User: What chemical problem does the ribosomal silencing factor RsfS from Bacteroidota pose for a nanobody?

Reply: The site mixes aromatic and aliphatic side chains with charges of both signs, so a binder must cover greasy surface while accommodating the polar groups around it. All structures and binding effects here are computed, not measured, and may be mistaken.

User: The target is: MQEQSLLEAVIKGLQDKKASHINQLDLRELEHRIADYFIIAEAESKIQVRAIAQGVEDFALRMSKEKPYRTEGFENAEWIIVDFINIVVHIFQREARMHYQLEQLWGDAISTPIPD

The starting nanobody is: QVQLVESGGGSVQAGGSLRLSCAASGNVSSIKSMGWFRQGPGKEREGVASIIRSDGSTYYTDSVKGRFTISQDNAKNTIYLQMNSLKPEDTAMYFCAGVNRFAGRFLFPPFYEYWGRGTQVTVSS

Predicted starting complex, target first:
């Protein structure tokens, strides 16, 4: 079985767990870039946010043999970060996403909406 | 194995100034960004300012721009936060934090890996 890229695995994990409004931010051209990509998605409930985060980790391991460097915010689940170093996955409860407006902060990144 | 120790907190009247210091020790070569975070009574921890150690680039949350200045002395592995024109709303426990990434504008506590114990700043009206 051929391994898929981590980016492909992350997106498939989000889609499999029915994350909403998936958006890719390409940061590679930014000075002092924090990562190559942010992948941002949301769900309505904390239970869904946790399930999505677990799905992302499961798909990354199965499809690309990658484990996250760390996962933060899992218990509270208003905003979970699954950090693969060059790819950082941000999974928000919907209200938290609207509050933090992470995409606005990186308005100079290349934004690509991903189909649900 | 990074340790961060804050100092310089205290009580001041509105309009006053304080200067915080944060000394880093241990494996400091693994820290690319350092920053200041704060947590007020009953509030979530929030970012205040950050600095990229290699070139001194600074980033600030909007509520402190023009009043607070982050700076560094890399020979001492120390960052500072000069806080001017203090308001009662600035009352908080202030934390020093570090991460082995170019955090920059990303002033979110969960992204930072190393944390100090904090120093209290109280601004009375």
């Amino acid at each position: 079985m051929q391994e898929q890229s981590l980016l492909e695995a992350v997106i498939k994990g989000l889609q499999d767990k029915k994350a909403s409004h998936i958006n890719q931010l390409d940061l590679r051209e930014l000075e002092h870039r924090i990562a190559d990509y942010f992948i941002i998605a949301e769900a309505e409930s904390k239970i869904q946010v946790r399930a999505i985060a677990q799905g992302v980790e499961d798909f990354a391991l199965r499809m690309s043999k990658e484990k996250p460097y760390r996962t933060e915010g899992f218990e509270n689940a208003e905003w979970i970060i699954v950090d693969f170093i060059n790819i950082v996955v941000h999974i928000f409860q919907r209200e938290a996403r609207m509050h933090y407006q992470l995409e606005q902060l990186w308005g100079d990144a290349i934004s690509t909406p991903i189909p649900d | 194995q990074v340790q961060l120790v804050e100092s310089g907190g205290g009580s001041v009247q509105a309009g006053g100034s304080l200067r915080l210091s944060c000394a880093a020790s241990g494996n400091v070569s693994s820290i690319k960004s350092m920053g200041w975070f704060r947590q007020g009574p009953g509030k979530e921890r929030e970012g205040v300012a950050s600095i990229i150690r290699s070139d001194g680039s600074t980033y600030y949350t909007d509520s402190v721009k023009g009043r607070f200045t982050i700076s560094q002395d890399n020979a001492k592995n120390t960052i500072y936060l000069q806080m001017n024109s203090l308001k009662p709303e600035d009352t908080a426990m202030y934390f020093c934090a570090g991460v082995n990434r170019f955090a920059g504008r990303f002033l979110f506590p969960p992204f930072y890996e190393y944390w100090g114990r904090g120093t209290q700043v109280t601004v009375s009206s």

Numbering is sequential along each chain, without an antibody scheme. Is F102→Y + F111→W, in the binder's CDR3, likely to strengthen binding?

Reply: Yes, likely, and this variant becomes the running best. Binder Y102 rests against target H32, as the phenylalanine does. W111 keeps the contact with target I34 and the backbone hydrogen bond to R70, and adds packing against R70, D83 and V88. The broader ring plausibly fills more space, though neither mutation is tested alone.

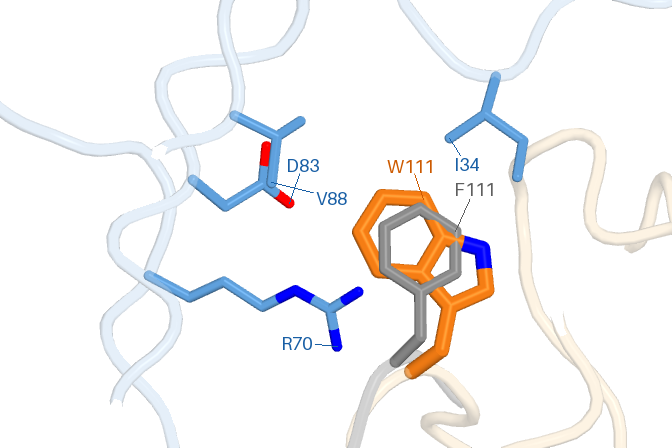
F111→W beside target I34, R70, D83 and V88, with the old side chain gray, the new one orange and target residues blue. These views use one predicted model apiece and draw its polar contacts as dashes; a bond that most other predictions lack is treated as absent in the text.

User: Label Y102→P + R105→G, both in CDR3, as a predicted gain, loss or neutral.

Reply: A large loss. Binder R105 forms a salt bridge with target D108, hydrogen-bonds to the L105 backbone and lies against L105 and W106. Glycine leaves only a faint touch on L105, while proline merely grazes target H32, R33 and I34. Either mutation could be responsible.

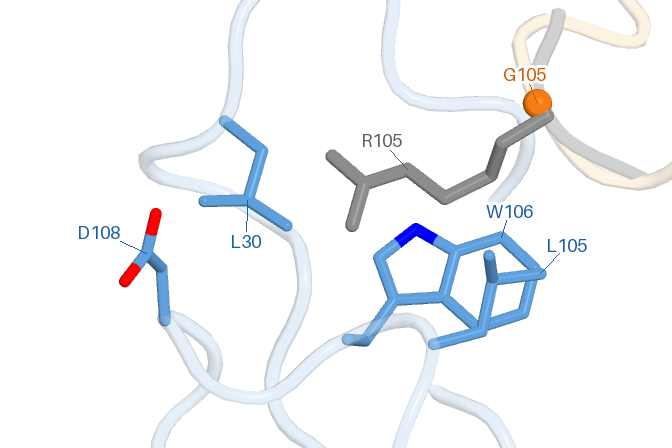
R105→G with target L30, L105, W106 and D108.

User: Verdict on R105→P alone?

Reply: Strongly detrimental, by prediction. Proline only brushes target L105 and W106, and the salt bridge and hydrogen bond disappear. Arginine probably suits this spot because its long stem covers nonpolar surface while its charged tip reaches target D108. Proline may also distort the loop.

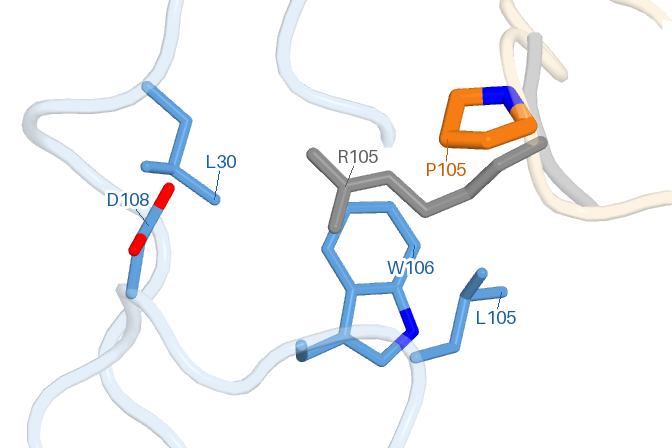
R105→P with target L30, L105, W106 and D108.

User: Is predicted binding lower or higher after D55→K in CDR2?

Reply: Higher, so it joins the running best. The aspartate hydrogen-bonds to target H32 but sits near E31, another negative charge. Lysine packs against H32 instead, and binder P110 gains contact with target W79. Relieving the repulsion probably outweighs the lost hydrogen bond.

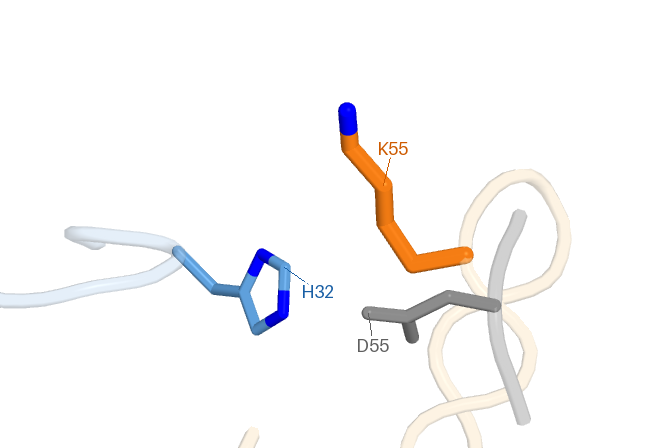
D55→K with target H32.

User: Is P110→S in CDR3 likely to strengthen binding?

Reply: No, it probably weakens it greatly. Proline sits against target W79, whereas the serine variant has no reliably modelled placement. Proline may both cover the aromatic ring and hold the loop in shape.

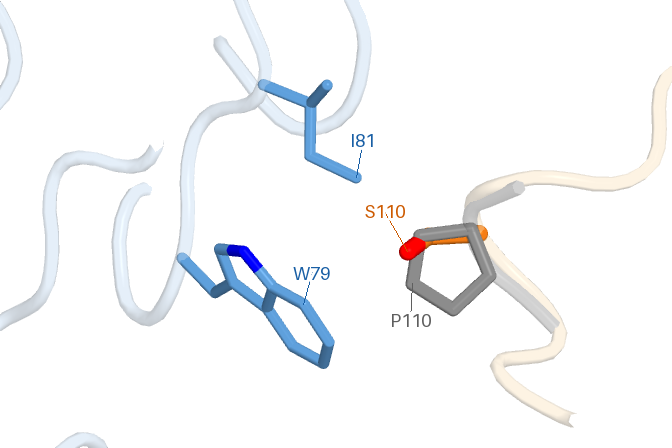
P110→S, overlaid on the earlier design's pose, with target W79 and I81.

User: How would you label K55→H + F106→V, in CDR2 and CDR3?

Reply: A large predicted loss. Binder F106 nestles among target I34, F38, W79, H90, L102 and W106; valine only skims I34 and W106. Histidine makes no lasting contact, and binder I52 and Y102 also leave target H32. Emptying the largely hydrophobic pocket is a likely cause, but the mutations are not separated.

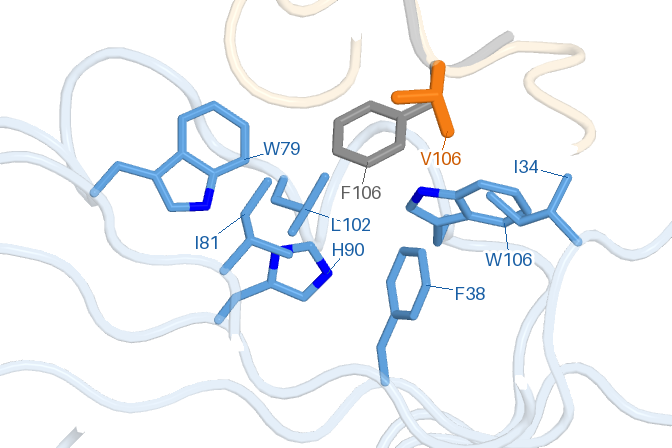
F106→V with target I34, F38, W79, I81, H90, L102 and W106.

User: What is the verdict on Y102→E?

Reply: Detrimental in the model. Glutamate gives up target H32 and scarcely reaches I34, while binder I52, K55 and S57 lose their H32 contacts too. A negative charge may be unwelcome on this loop, which carries target E31.

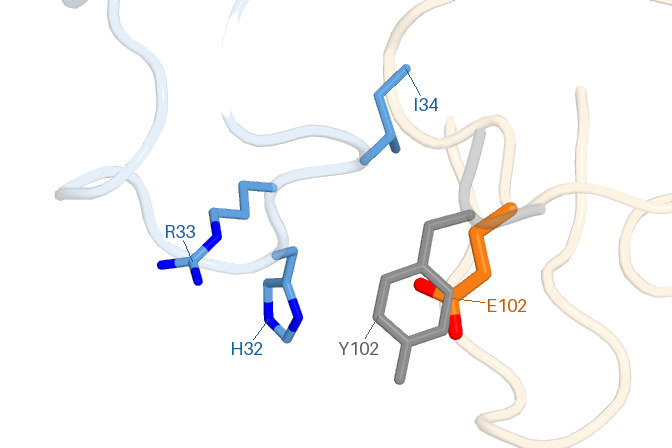
Y102→E with target H32, R33 and I34.

User: Does F108→W in CDR3 lower or raise predicted binding?

Reply: It lowers it sharply. Phenylalanine touches target W79, Y100 and L105. Tryptophan keeps W79 and picks up I81 but loses the two helical residues, suggesting that the bigger ring cannot settle into the same space.

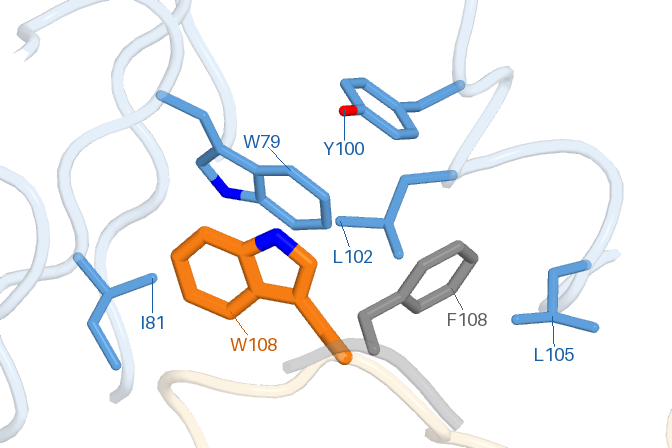
F108→W with target W79, I81, Y100, L102 and L105.

User: Is F106→M + Y112→G, both in CDR3, likely to improve binding?

Reply: No, binding is probably much weaker. Methionine retains target W79, H90, L102 and W106 but misses I34 and F38. At binder 112, glycine trades a glancing touch on target R70 for a backbone hydrogen bond. A less complete pocket fit or a looser loop could each account for the drop.

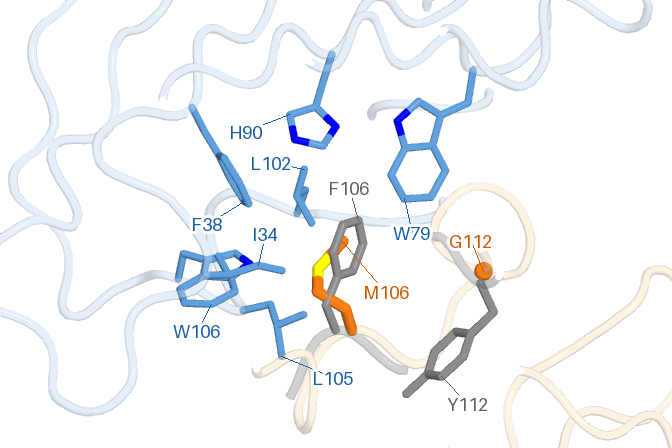
F106→M + Y112→G with target I34, F38, W79, H90, L102, L105 and W106.

User: Gain, loss or neutral for E113→G in CDR3?

Reply: Predicted neutral, so the running best stands. Glutamate hydrogen-bonds to target Y69 and packs against R70, forming a salt bridge; glycine keeps none of this. The contacts do not explain the tolerance, though water may compete for such polar pairings.

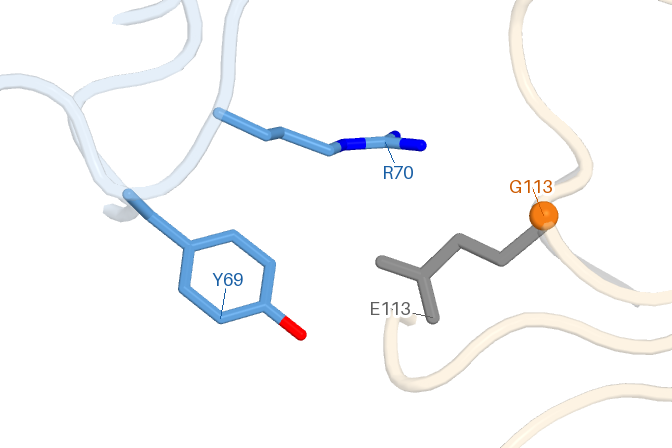
E113→G with target Y69 and R70.

User: Your verdict on R101→N + Y112→Q, both in CDR3?

Reply: Predicted to be very detrimental, with no trustworthy pose. Binder R101 forms a salt bridge with target D83, hydrogen-bonds to the I34 and I85 backbones and leans on I85, despite the like charge of R70 nearby. Short, uncharged asparagine is unlikely to replace that network. Binder Y112 hardly meets the target but could support the loop, so the cause stays uncertain.

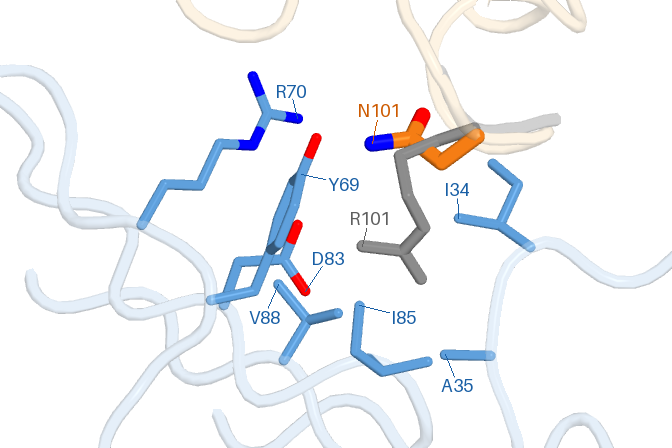
R101→N, overlaid on the earlier design's pose, with target I34, A35, Y69, R70, D83, I85 and V88.

User: Is modelled binding lower or higher after I52→N + F108→L, in CDR2 and CDR3?

Reply: Neither; essentially the same, and the pair is not kept. Asparagine loses target H32, while leucine holds W79 and Y100 but not L105. New hydrogen bonds, from binder E44 to target H99 and binder N100 to target Y69, may compensate. A smaller hydrophobic residue seems acceptable at 108, at least in this pairing.

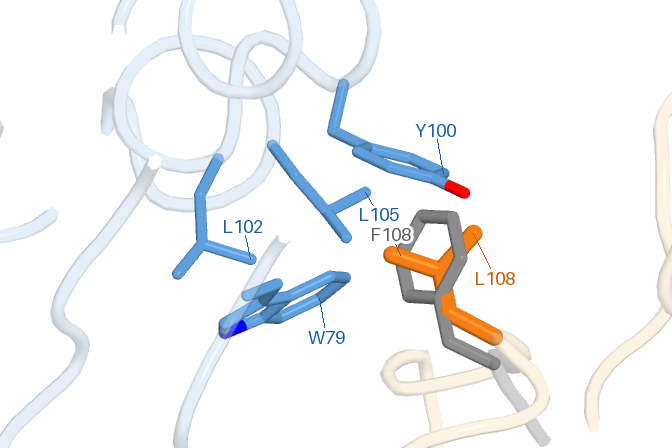
F108→L with target W79, Y100, L102 and L105.

User: Is Y102→I likely to strengthen binding?

Reply: No, probably neutral, and tyrosine stays. Isoleucine packs against target I34 instead of H32, and binder R101 loses its hydrogen bond to I34 while gaining contact with target Y69. One packing contact apparently substitutes for another, which glutamate at 102 fails to achieve.

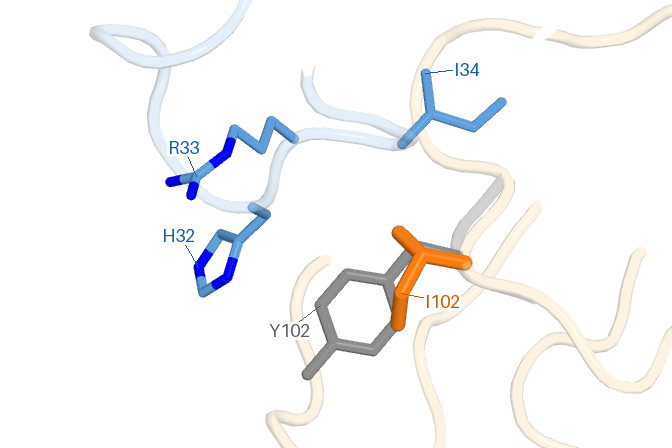
Y102→I with target H32, R33 and I34.

User: Which label fits Y102→L + F106→V?

Reply: A large predicted loss, without a dependable pose. The mutations remove the binder's rings from target H32 and from the pocket around W79 and W106. Since isoleucine is tolerated at 102, valine is the likelier cause, although it is never tested alone.

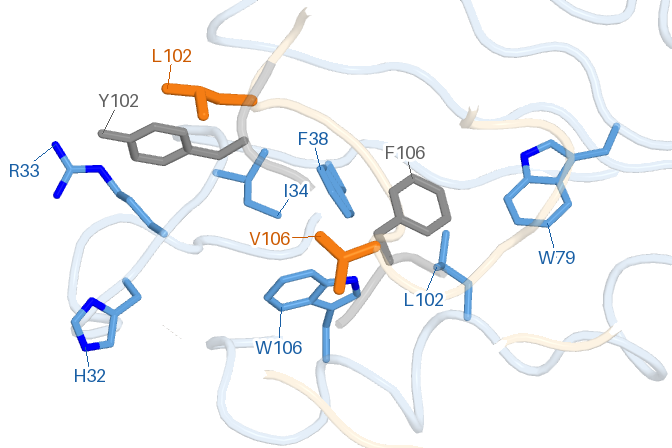
Y102→L + F106→V with target H32, R33, I34, F38, W79, L102 and W106.

User: Verdict on N100→L + R105→L, both in CDR3?

Reply: Highly detrimental, as computed, and the placement is uncertain. Binder N100 only grazes target Y69, whereas R105 pairs with target D108. Leucine can supply neither that charge nor arginine's hydrogen bond, which fits the other replacements at 105, though the mutation at 100 may contribute.

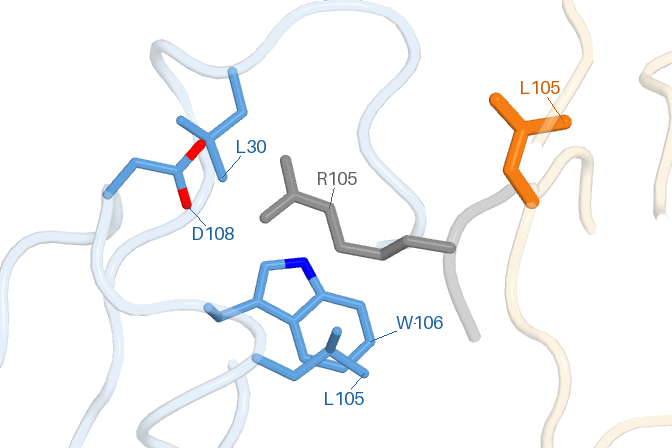
R105→L, overlaid on the earlier design's pose, with target L30, L105, W106 and D108.

User: Is expected binding lower or higher after F106→D + F108→Y?

Reply: Far lower, and no convincing pose emerges. Both phenylalanines cover the hydrophobic surface around target W79. Burying aspartate there would probably be costly, and tyrosine adds a hydroxyl that needs a partner, but their separate effects are unknown.

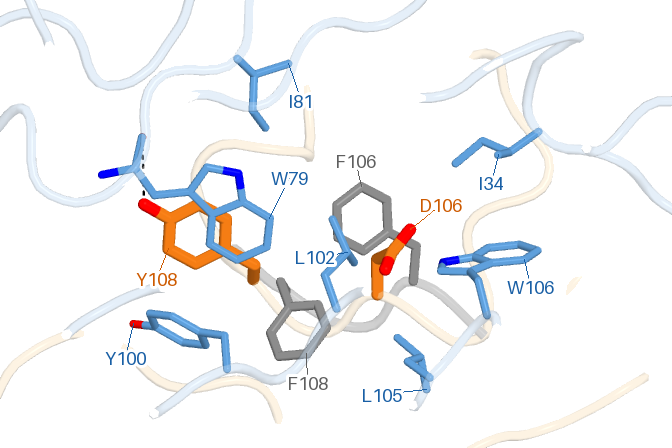
F106→D + F108→Y with target I34, W79, I81, Y100, L102, L105 and W106.

User: Which design is best overall?

Reply: The one carrying D55→K + F102→Y + F111→W, which has a confidently modelled interface and is predicted to bind far better than the start: QVQLVESGGGSVQAGGSLRLSCAASGNVSSIKSMGWFRQGPGKEREGVASIIRSKGSTYYTDSVKGRFTISQDNAKNTIYLQMNSLKPEDTAMYFCAGVNRYAGRFLFPPWYEYWGRGTQVTVSS

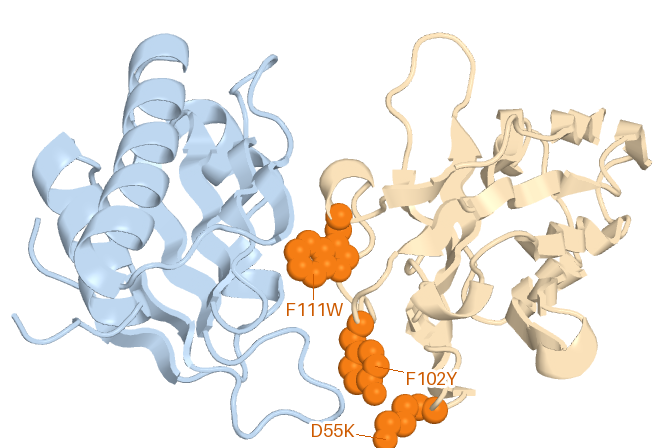
The final complex, with the target pale blue, the binder pale orange and side chains that differ from the start as orange spheres.

User: What does this target want from a binder?

Reply: The predictions favor a CDR3 that fits the hydrophobic patch closely: phenylalanine at binder 106 between target W79 and W106, a medium-sized hydrophobic residue at 108, proline at 110 and probably tryptophan at 111. They also favor arginines at 105 and 101, paired with target D108 and D83. Evidence for 101, 106 and 111 comes only from paired mutations.

Near target E31 and H32, lysine is preferred to aspartate at binder 55, and tyrosine or isoleucine serves at 102. The salt bridge from binder 113 appears dispensable. The predictions argue against acids at 55 or 102, tryptophan at 108, serine at 110, replacing the arginine at 105, and probably small or charged residues at 106.